# A helical minibinder against a YdbL family protein

An isoleucine projects from a helix of the target, a YdbL family protein from Algihabitans, offering a nonpolar foothold among charged and polar side chains. A 67-residue minibinder is modelled over this site. All effects on binding described here are estimated from computed structures, and none has been tested by experiment.

Target sequence: MPMTRRIFLRRSAGTAATLTVGFLVGGTLLAGGPGAALAQSAEDLKRRGLAGENLNGFLVARDSSVNARVNAINAERSEVYRQRAAQQGVDAATIGQIYAREIIEASPAGTWYQSSGGQWVQK

Starting binder: QETAIERRLRLHDKSLPSVLDKSIAAFKARGDTDSAAELERLRAGGAPPSELWKALRRLMLPGYSPQ

A model of the two together, with the target as the first chain:
């Protein structure tokens, strides 16, 4: 069966990177993949007020019960920031700061975010 | 058009000067003088923070371009 050599799996490598990017901008990608589950989890946490966004592109737990989920989402985000930072020749923190505004803009109404002073502000 | 949330973010966002400096330096270091000049022109021309952030997103995140 020559179809298995058609690189039906090659779409997955590029798709995985794309899903990670879609995850960070708050858009929900319903195509399967690990990043899709984490993106849905971040949106749920924000809708429920259990986590909010900061200006560095990371989620911050508002309730300690969600610390593990927040940590997992941030680990994925951190990897994307490092990859984009290498592409652009800047540090990962710079990439996160540029993404942060887009993530907050794309987040659901009522999402909490932290100002640069650490105060919580609601969308 | 700038939203109320963007106005509040502008008042509290202290990272823009540093992000601009680092991004301009990175463009220059890899020979992308057009992108560096675009950011320098916007800053020198007094572009508001919302336009500077939009330019940074467009130039630094090239697979991600909401219109």
């Amino acid at each position: 069966m020559p179809m298995t050599r058609r690189i039906f799996l090659r779409r997955s490598a590029g798709t995985a990177a794309t899903l990670t990017v879609g995850f960070l901008v708050g858009g929900t990608l319903l195509a399967g993949g690990p990043g899709a589950a984490l993106a849905q989890s971040a949106e749920d946490l924000k809708r429920r007020g259990l986590a909010g966004e900061n200006l560095n592109g990371f989620l911050v737990a508002r309730d300690s019960s969600v610390n593990a989920r927040v940590n997992a989402i941030n680990a994925e985000r951190s990897e994307v920031y490092r990859q984009r930072a290498a592409q652009q020749g800047v540090d990962a923190a710079t990439i996160g700061q540029i993404y942060a505004r887009e993530i907050i803009e794309a987040s659901p109404a009522g999402t909490w975010y932290q100002s640069s002073g650490g105060q919580w502000v609601q969308k | 058009q700038e939203t109320a949330i963007e106005r509040r973010l502008r008042l509290h966002d202290k990272s823009l000067p540093s992000v601009l400096d680092k991004s301009i330096a990175a463009f220059k270091a890899r020979g992308d003088t057009d992108s560096a000049a675009e950011l320098e022109r916007l800053r020198a021309g007094g572009a508001p923070p919302s336009e500077l952030w939009k330019a940074l997103r467009r130039l630094m995140l090239p697979g991600y371009s909401p219109q």

That isoleucine, target I98, is covered by binder V19 from helix 1, W53, L56 and M60 from helix 3, and L61 from the C-terminal loop. Around them, binder K22, R30 and R57 meet target D91, Q88 and E102, respectively. Each mutant is compared with its parent, the best design up to that point.

## The cover over target I98 and its polar rim

The first mutant combines A26L in helix 1 with Y64V in the loop, and predicted affinity decreases sharply. In the parent, A26 just grazes target Q88, G89 and V90, while Y64 lies against target E102 and hydrogen-bonds to it. The mutant has no reliable bound model. Leucine may crowd the target and valine cannot make the hydrogen bond, but their effects are not separable.

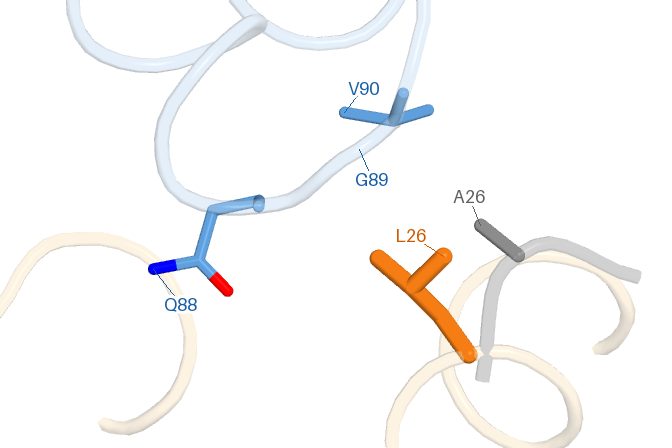
A26L beside target Q88, G89 and V90, with the old side chain in gray, the new one in orange and target residues in blue. Throughout, dashed lines are the polar contacts of just the one model drawn; the discussion ignores those that don't recur across predictions.

Pairing L61M with Y64F leaves predicted affinity about the same. L61 rests against target R84, I98 and Y99, whereas methionine only brushes Y99 and E102, and F64 finds no lasting partner. Binder I5 gains contact with target I104, but the contacts do not readily explain why the losses cost so little. The parent is retained.

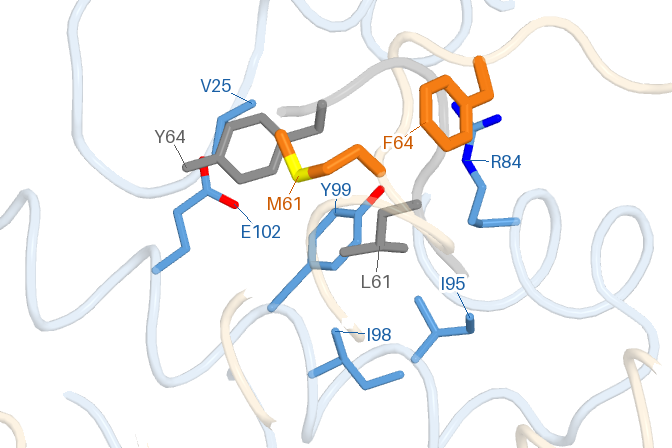
L61M and Y64F with target R84, I95, I98, Y99 and E102.

L56Y, in helix 3, is predicted to diminish binding greatly. The parent's leucine touches target I98, and with tyrosine in its place the binder cannot be positioned with confidence. A plausible inference is that the larger, rigid ring and its hydroxyl do not fit within this nonpolar cluster.

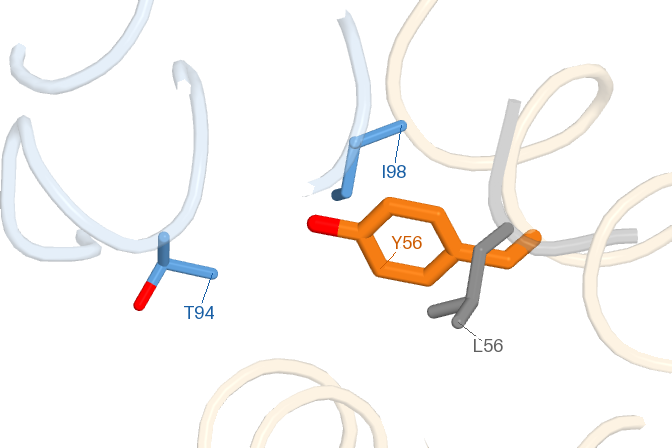
L56Y laid onto the parent's pose, near target T94 and I98.

With M60Q and Y64F together, predicted affinity again decreases steeply. M60 lies across target Q88, V90 and I98, and its backbone hydrogen-bonds to Q88. Neither new residue keeps a stable contact, the binder shifts, and helix 1 loses packing against target Y113 and S115. Since Y64F is tolerated alongside L61M, suspicion falls on the polar glutamine in a largely nonpolar seat, although M60Q is not tested alone.

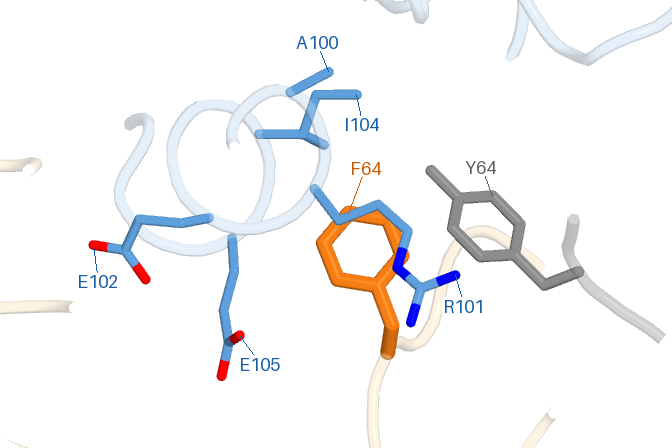
Y64F near target R101, E102 and E105, with the parent laid onto the mutant's pose.

The helix 1 replacements K22R and R30Q are predicted to diminish binding. The salt bridge from K22 to target D91 gives way to a hydrogen bond with T94. Q30 still bonds to the backbone of target Q88 but lacks arginine's packing and side-chain hydrogen bond there. Either loss could matter, and new contacts from binder A4 and H12 apparently do not compensate.

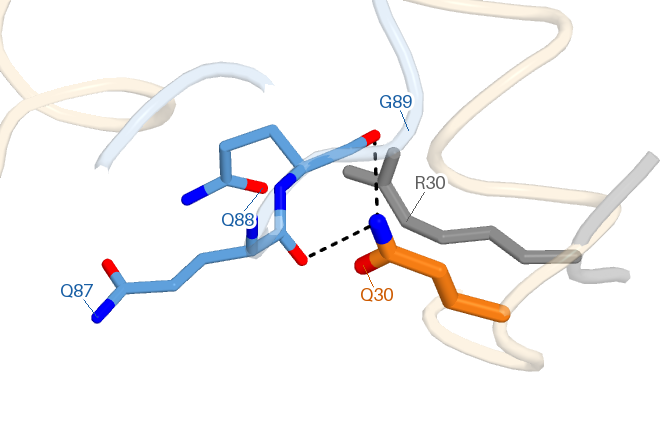
R30Q beside target Q87, Q88 and G89.

A large decrease in predicted affinity follows K14A with L56E. K14, in helix 1, has only a glancing contact with target S116, whereas L56 adjoins target I98. No dependable complex emerges for the mutant. Burying a carboxylate among nonpolar groups is generally costly, which makes L56E the likelier cause without excluding K14A.

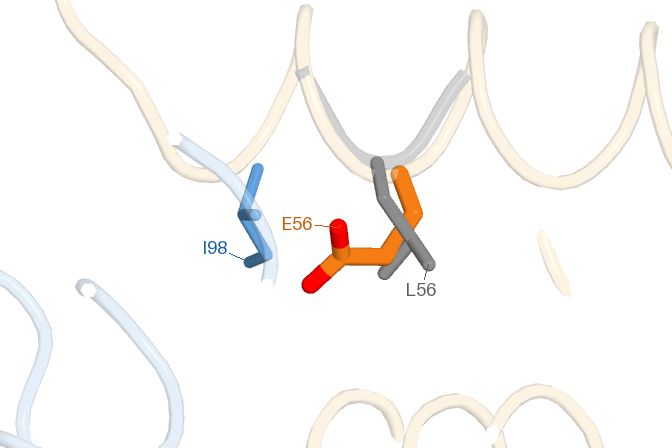
L56E laid onto the parent's pose, next to target I98.

## Polar contacts of helix 1 and the loop

L11E, in helix 1, is predicted to boost binding. Leucine has no consistent partner here, but glutamate lies against target L55 and S115 and hydrogen-bonds to both the backbone and side chain of S116. Nearby, binder H12 moves from target S115 to L55 and R101, I5 reaches target I104, and E6 is no longer close to the like charge of target E105. The carboxylate seems to suit this polar edge, and the rearrangement may also help. This mutant becomes the parent.

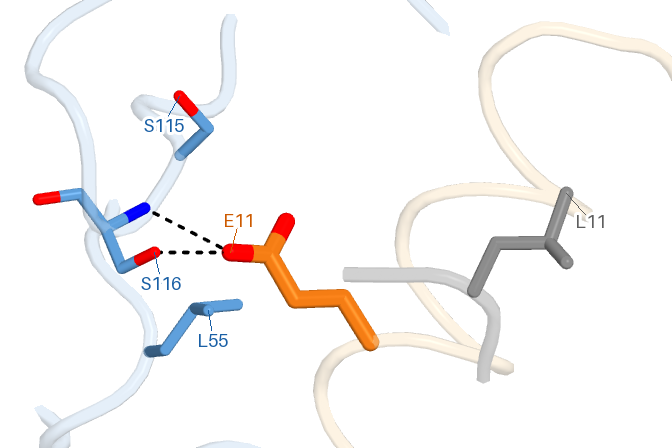
L11E with target L55, S115 and S116.

Y64F on its own makes little difference to predicted affinity. In this parent the tyrosine leans on target Y99 and E102 without a hydrogen bond; phenylalanine meets V80 and Y99 instead, and binder P66 and Q67 also reach Y99. The hydroxyl appears dispensable, but removing it brings no advantage, so Y64 stays.

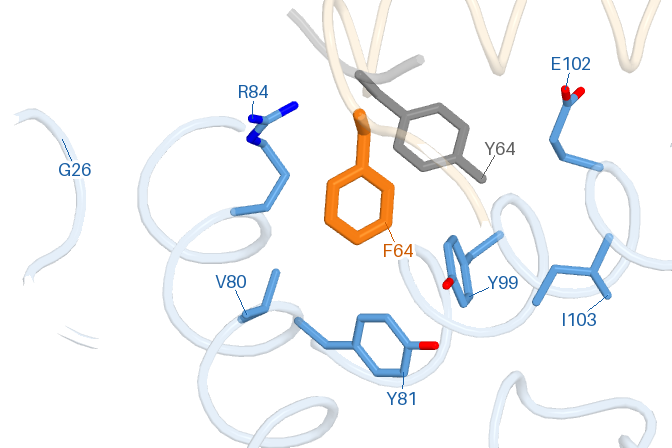
Y64F among target V80, R84, Y99 and E102.

Predicted affinity decreases with the charge reversal R30E. Arginine lies along target Q88 and hydrogen-bonds to its backbone and side chain, while glutamate only skims Q87 and Q88. Together with the earlier mutant containing R30Q, this suggests that the position benefits from arginine's reach and its ability to donate several hydrogen bonds.

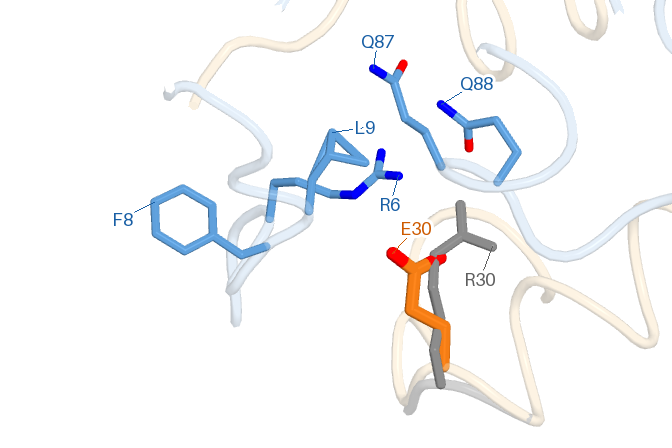
R30E near target Q87 and Q88, with the parent laid onto the mutant's pose.

P66Q, near the binder's C-terminus, has no appreciable effect on predicted binding. Proline touches target E102, and glutamine makes no persistent contact. The proline's contact therefore seems to contribute little, and the parent is kept.

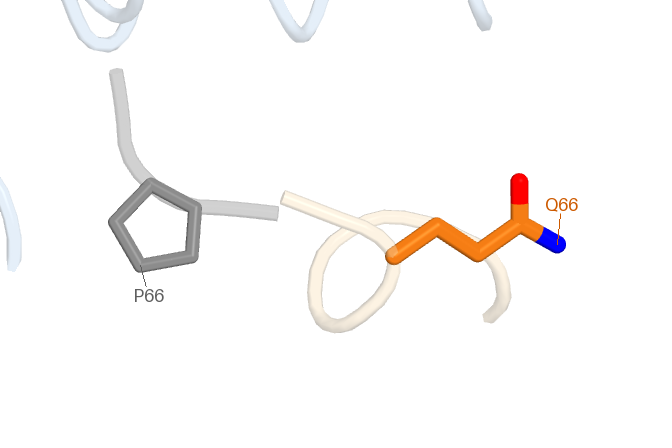
P66Q, with the parent laid onto the mutant's pose and no target residue near enough to draw.

## The two ends of the binder

With R8M, early in helix 1, predicted affinity increases. Arginine rests on target Y113 and V121; methionine keeps Y113 and exchanges V121 for L55, while binder I5 leaves target I104. The arginine makes no salt bridge here, so a flexible, uncharged side chain probably matches these nonpolar surfaces at a lower cost in shedding water. R8M is carried forward with L11E.

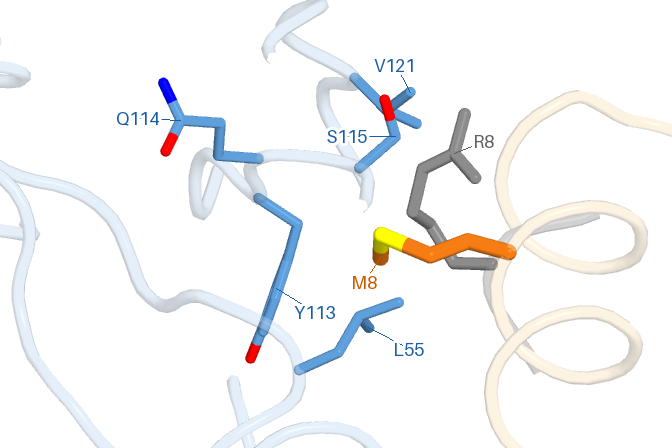
R8M with target L55, Y113, S115 and V121.

The terminal replacement Q67E leaves predicted affinity essentially unchanged. Neither glutamine nor glutamate holds a contact with the target in these models, so the added charge presumably stays in solvent. It is not adopted.

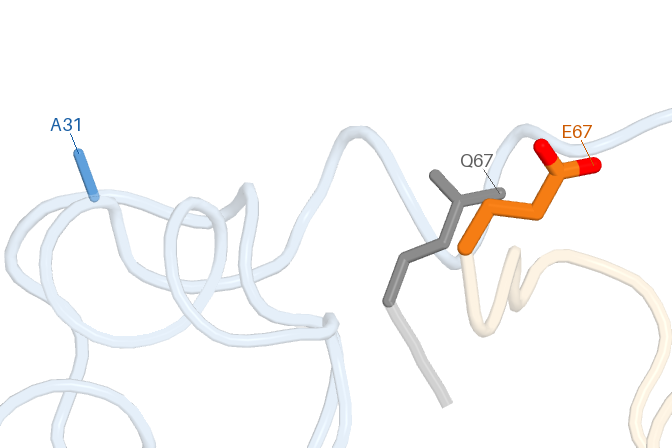
Q67E near target A31.

L9Y, in helix 1, is predicted to be neutral for binding. Leucine lies against target R101 and I104, and tyrosine keeps both while extending to E105. There is evidently room for a ring, but the wider contact brings no clear return, and the parent stands.

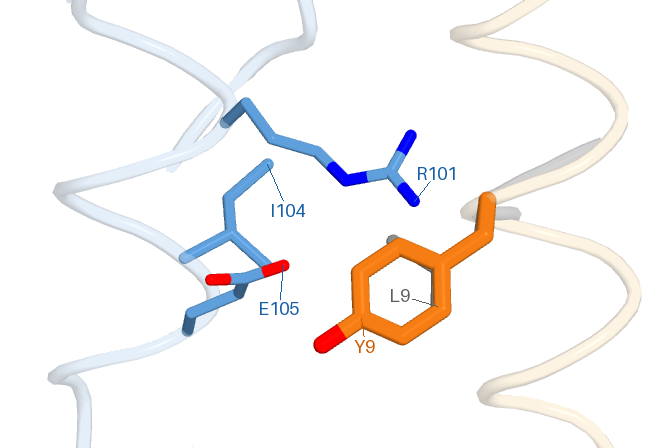
L9Y by target R101, I104 and E105, with the parent laid onto the mutant's pose.

## Helix 3 and the flanks of the site

Combining A4Y in helix 1 with W53S in helix 3 is predicted to diminish binding severely. Tyrosine turns a marginal touch on target V121 into packing against V121 and Q122. Tryptophan spans target I98 and R101, whereas serine touches and hydrogen-bonds to R101 but leaves I98. Loss of the broad indole surface is the more natural explanation, uncompensated by a new salt bridge from binder R57 to target E105, though A4Y may share responsibility.

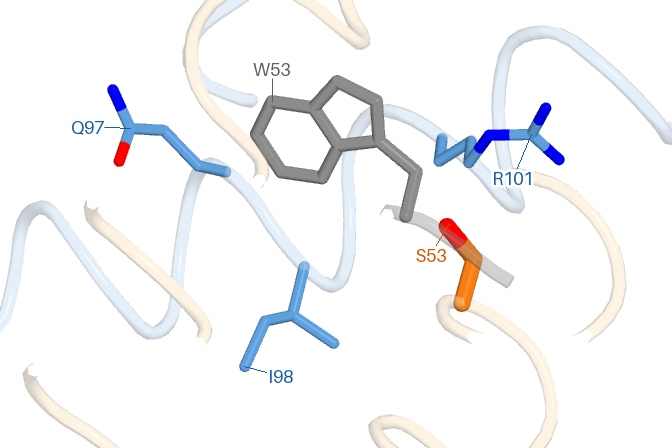
W53S with target Q97, I98 and R101.

For K22L with L56M, predicted affinity decreases. Leucine cannot form lysine's salt bridge to target D91 and hardly reaches V90 and T94. Methionine preserves the contact with target I98, yet binder L61 loses I98 and Y99, and V19 loses target T94. Both mutants that give up the D91 salt bridge fare worse, which suggests that it matters, but each carries a second replacement.

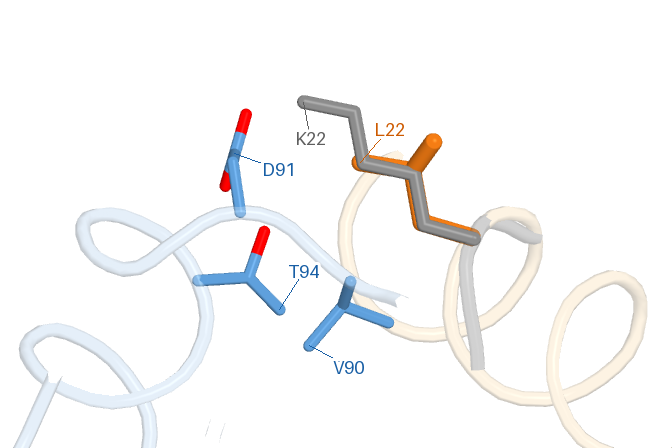
K22L beside target V90, D91 and T94.

Predicted binding holds level with the loop replacement P62S. Both residues hydrogen-bond to target R84 through the backbone, which probably explains why the side chain can change. Binder Y64 loses its contact with target Y99 at no evident cost. Proline is retained.

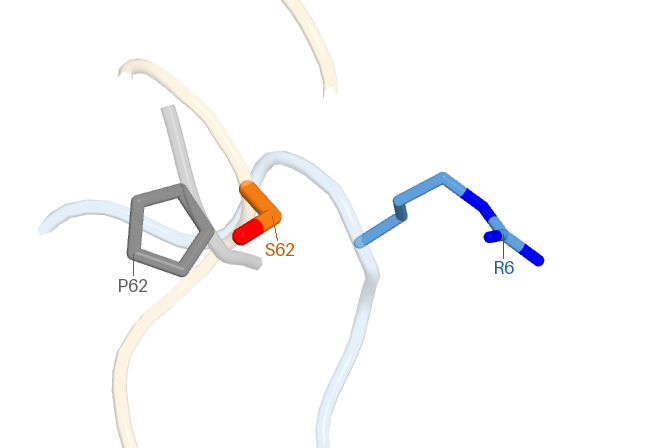
P62S near target R6, with the parent laid onto the mutant's pose.

## Helix 1 along target R101 and its neighbours

Shortening a side chain with L9A leaves predicted affinity much as it was. Alanine gives up target I104 and scarcely meets R101, but binder M8 now reaches both, perhaps filling in. Other contacts lapse, including that of binder L56 with target I98. Like L9Y, this mutant suggests that bulk at position 9 matters little, and it is not carried forward.

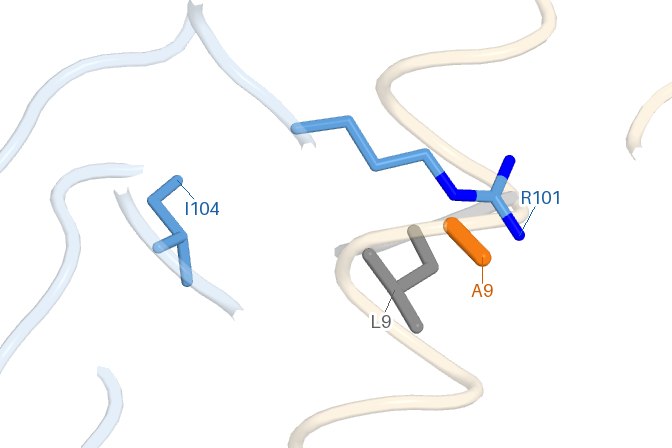
L9A with target R101 and I104.

L9H and H12N together are predicted to boost binding. H9 stays against target R101 and trades packing on I104 for a hydrogen bond to E105. The former H12 touches target L55 and R101 and bonds to the backbone of Q97; N12 concentrates on R101, both touching and hydrogen-bonding to it. Binder R7 also engages target Q119 and V121, and A4 meets K123, while E11 loses its bonds to target S116 and L56 its contact with I98. Polar partners for the charged face of the target helix plausibly account for the gain, though neither replacement can be credited alone. Both enter the parent.

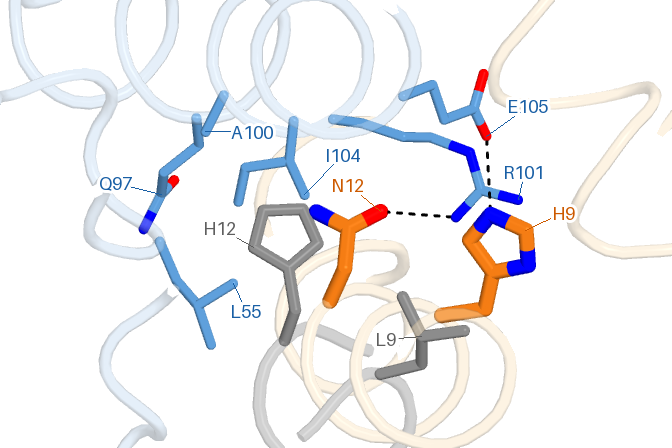
L9H and H12N with target L55, Q97, R101, I104 and E105.

V19I produces no clear change in predicted affinity. Isoleucine occupies the same patch of target T94, Q97 and I98 as valine, while binder M8 and L61 lose contact with target L55 and I95, respectively. Either branched side chain appears adequate, and valine remains.

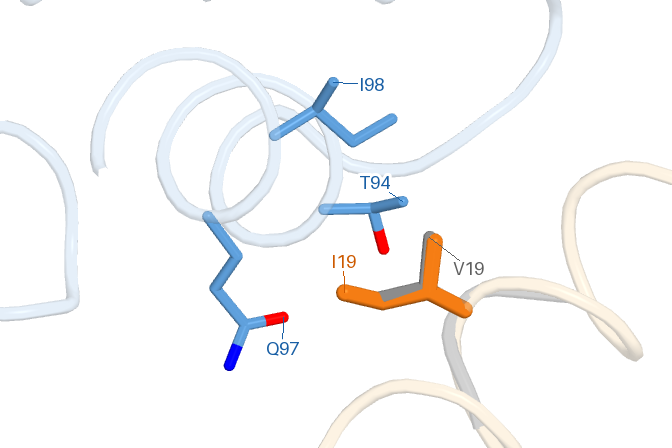
V19I against target T94, Q97 and I98.

## The assembled interface

The best design carries R8M, L9H, L11E and H12N, all in helix 1. Its predicted affinity is far higher than that of the starting binder, and its interface is modelled with confidence.

Final binder: QETAIERMHRENDKSLPSVLDKSIAAFKARGDTDSAAELERLRAGGAPPSELWKALRRLMLPGYSPQ

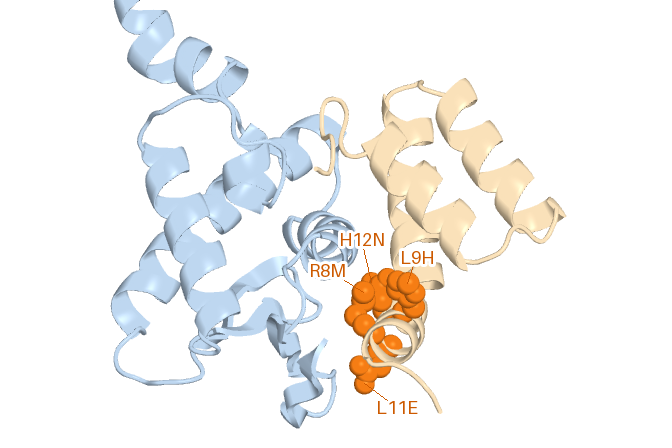
The final complex, with the target in pale blue, the binder in pale orange and the side chains that differ from the start as orange spheres.

The predictions favor a nonpolar cover over target I98: valine or isoleucine at binder position 19, tryptophan at 53 and methionine at 60, with leucine or methionine beside them at 61. Leucine is favored at 56 even though its direct contact comes and goes, perhaps because it supports the cluster. At the rim, they favor arginine at 30 for target Q88 and lysine at 22 for target D91. The evidence for positions 22, 53 and 60 comes only from double mutants, and the salt bridges from binder D13 and R57 to target R101 and E102 are not probed.

Along helix 1, the predictions favor methionine at 8 against target L55, I104 and Y113, and the hydrogen-bonding pair H9 and N12 facing target E105 and R101. They also favor glutamate at 11, which in the final model bonds to target Y113 and lies against S115. Extra bulk at 9 and the single replacements tried at 62, 64, 66 and 67 offer little. The changes to avoid are a bulky ring at 56 and an acid at 30, and probably also a charge at 56, small or polar substitutes at 53 and 60, loss of the lysine at 22, and the combination of leucine at 26 with valine at 64.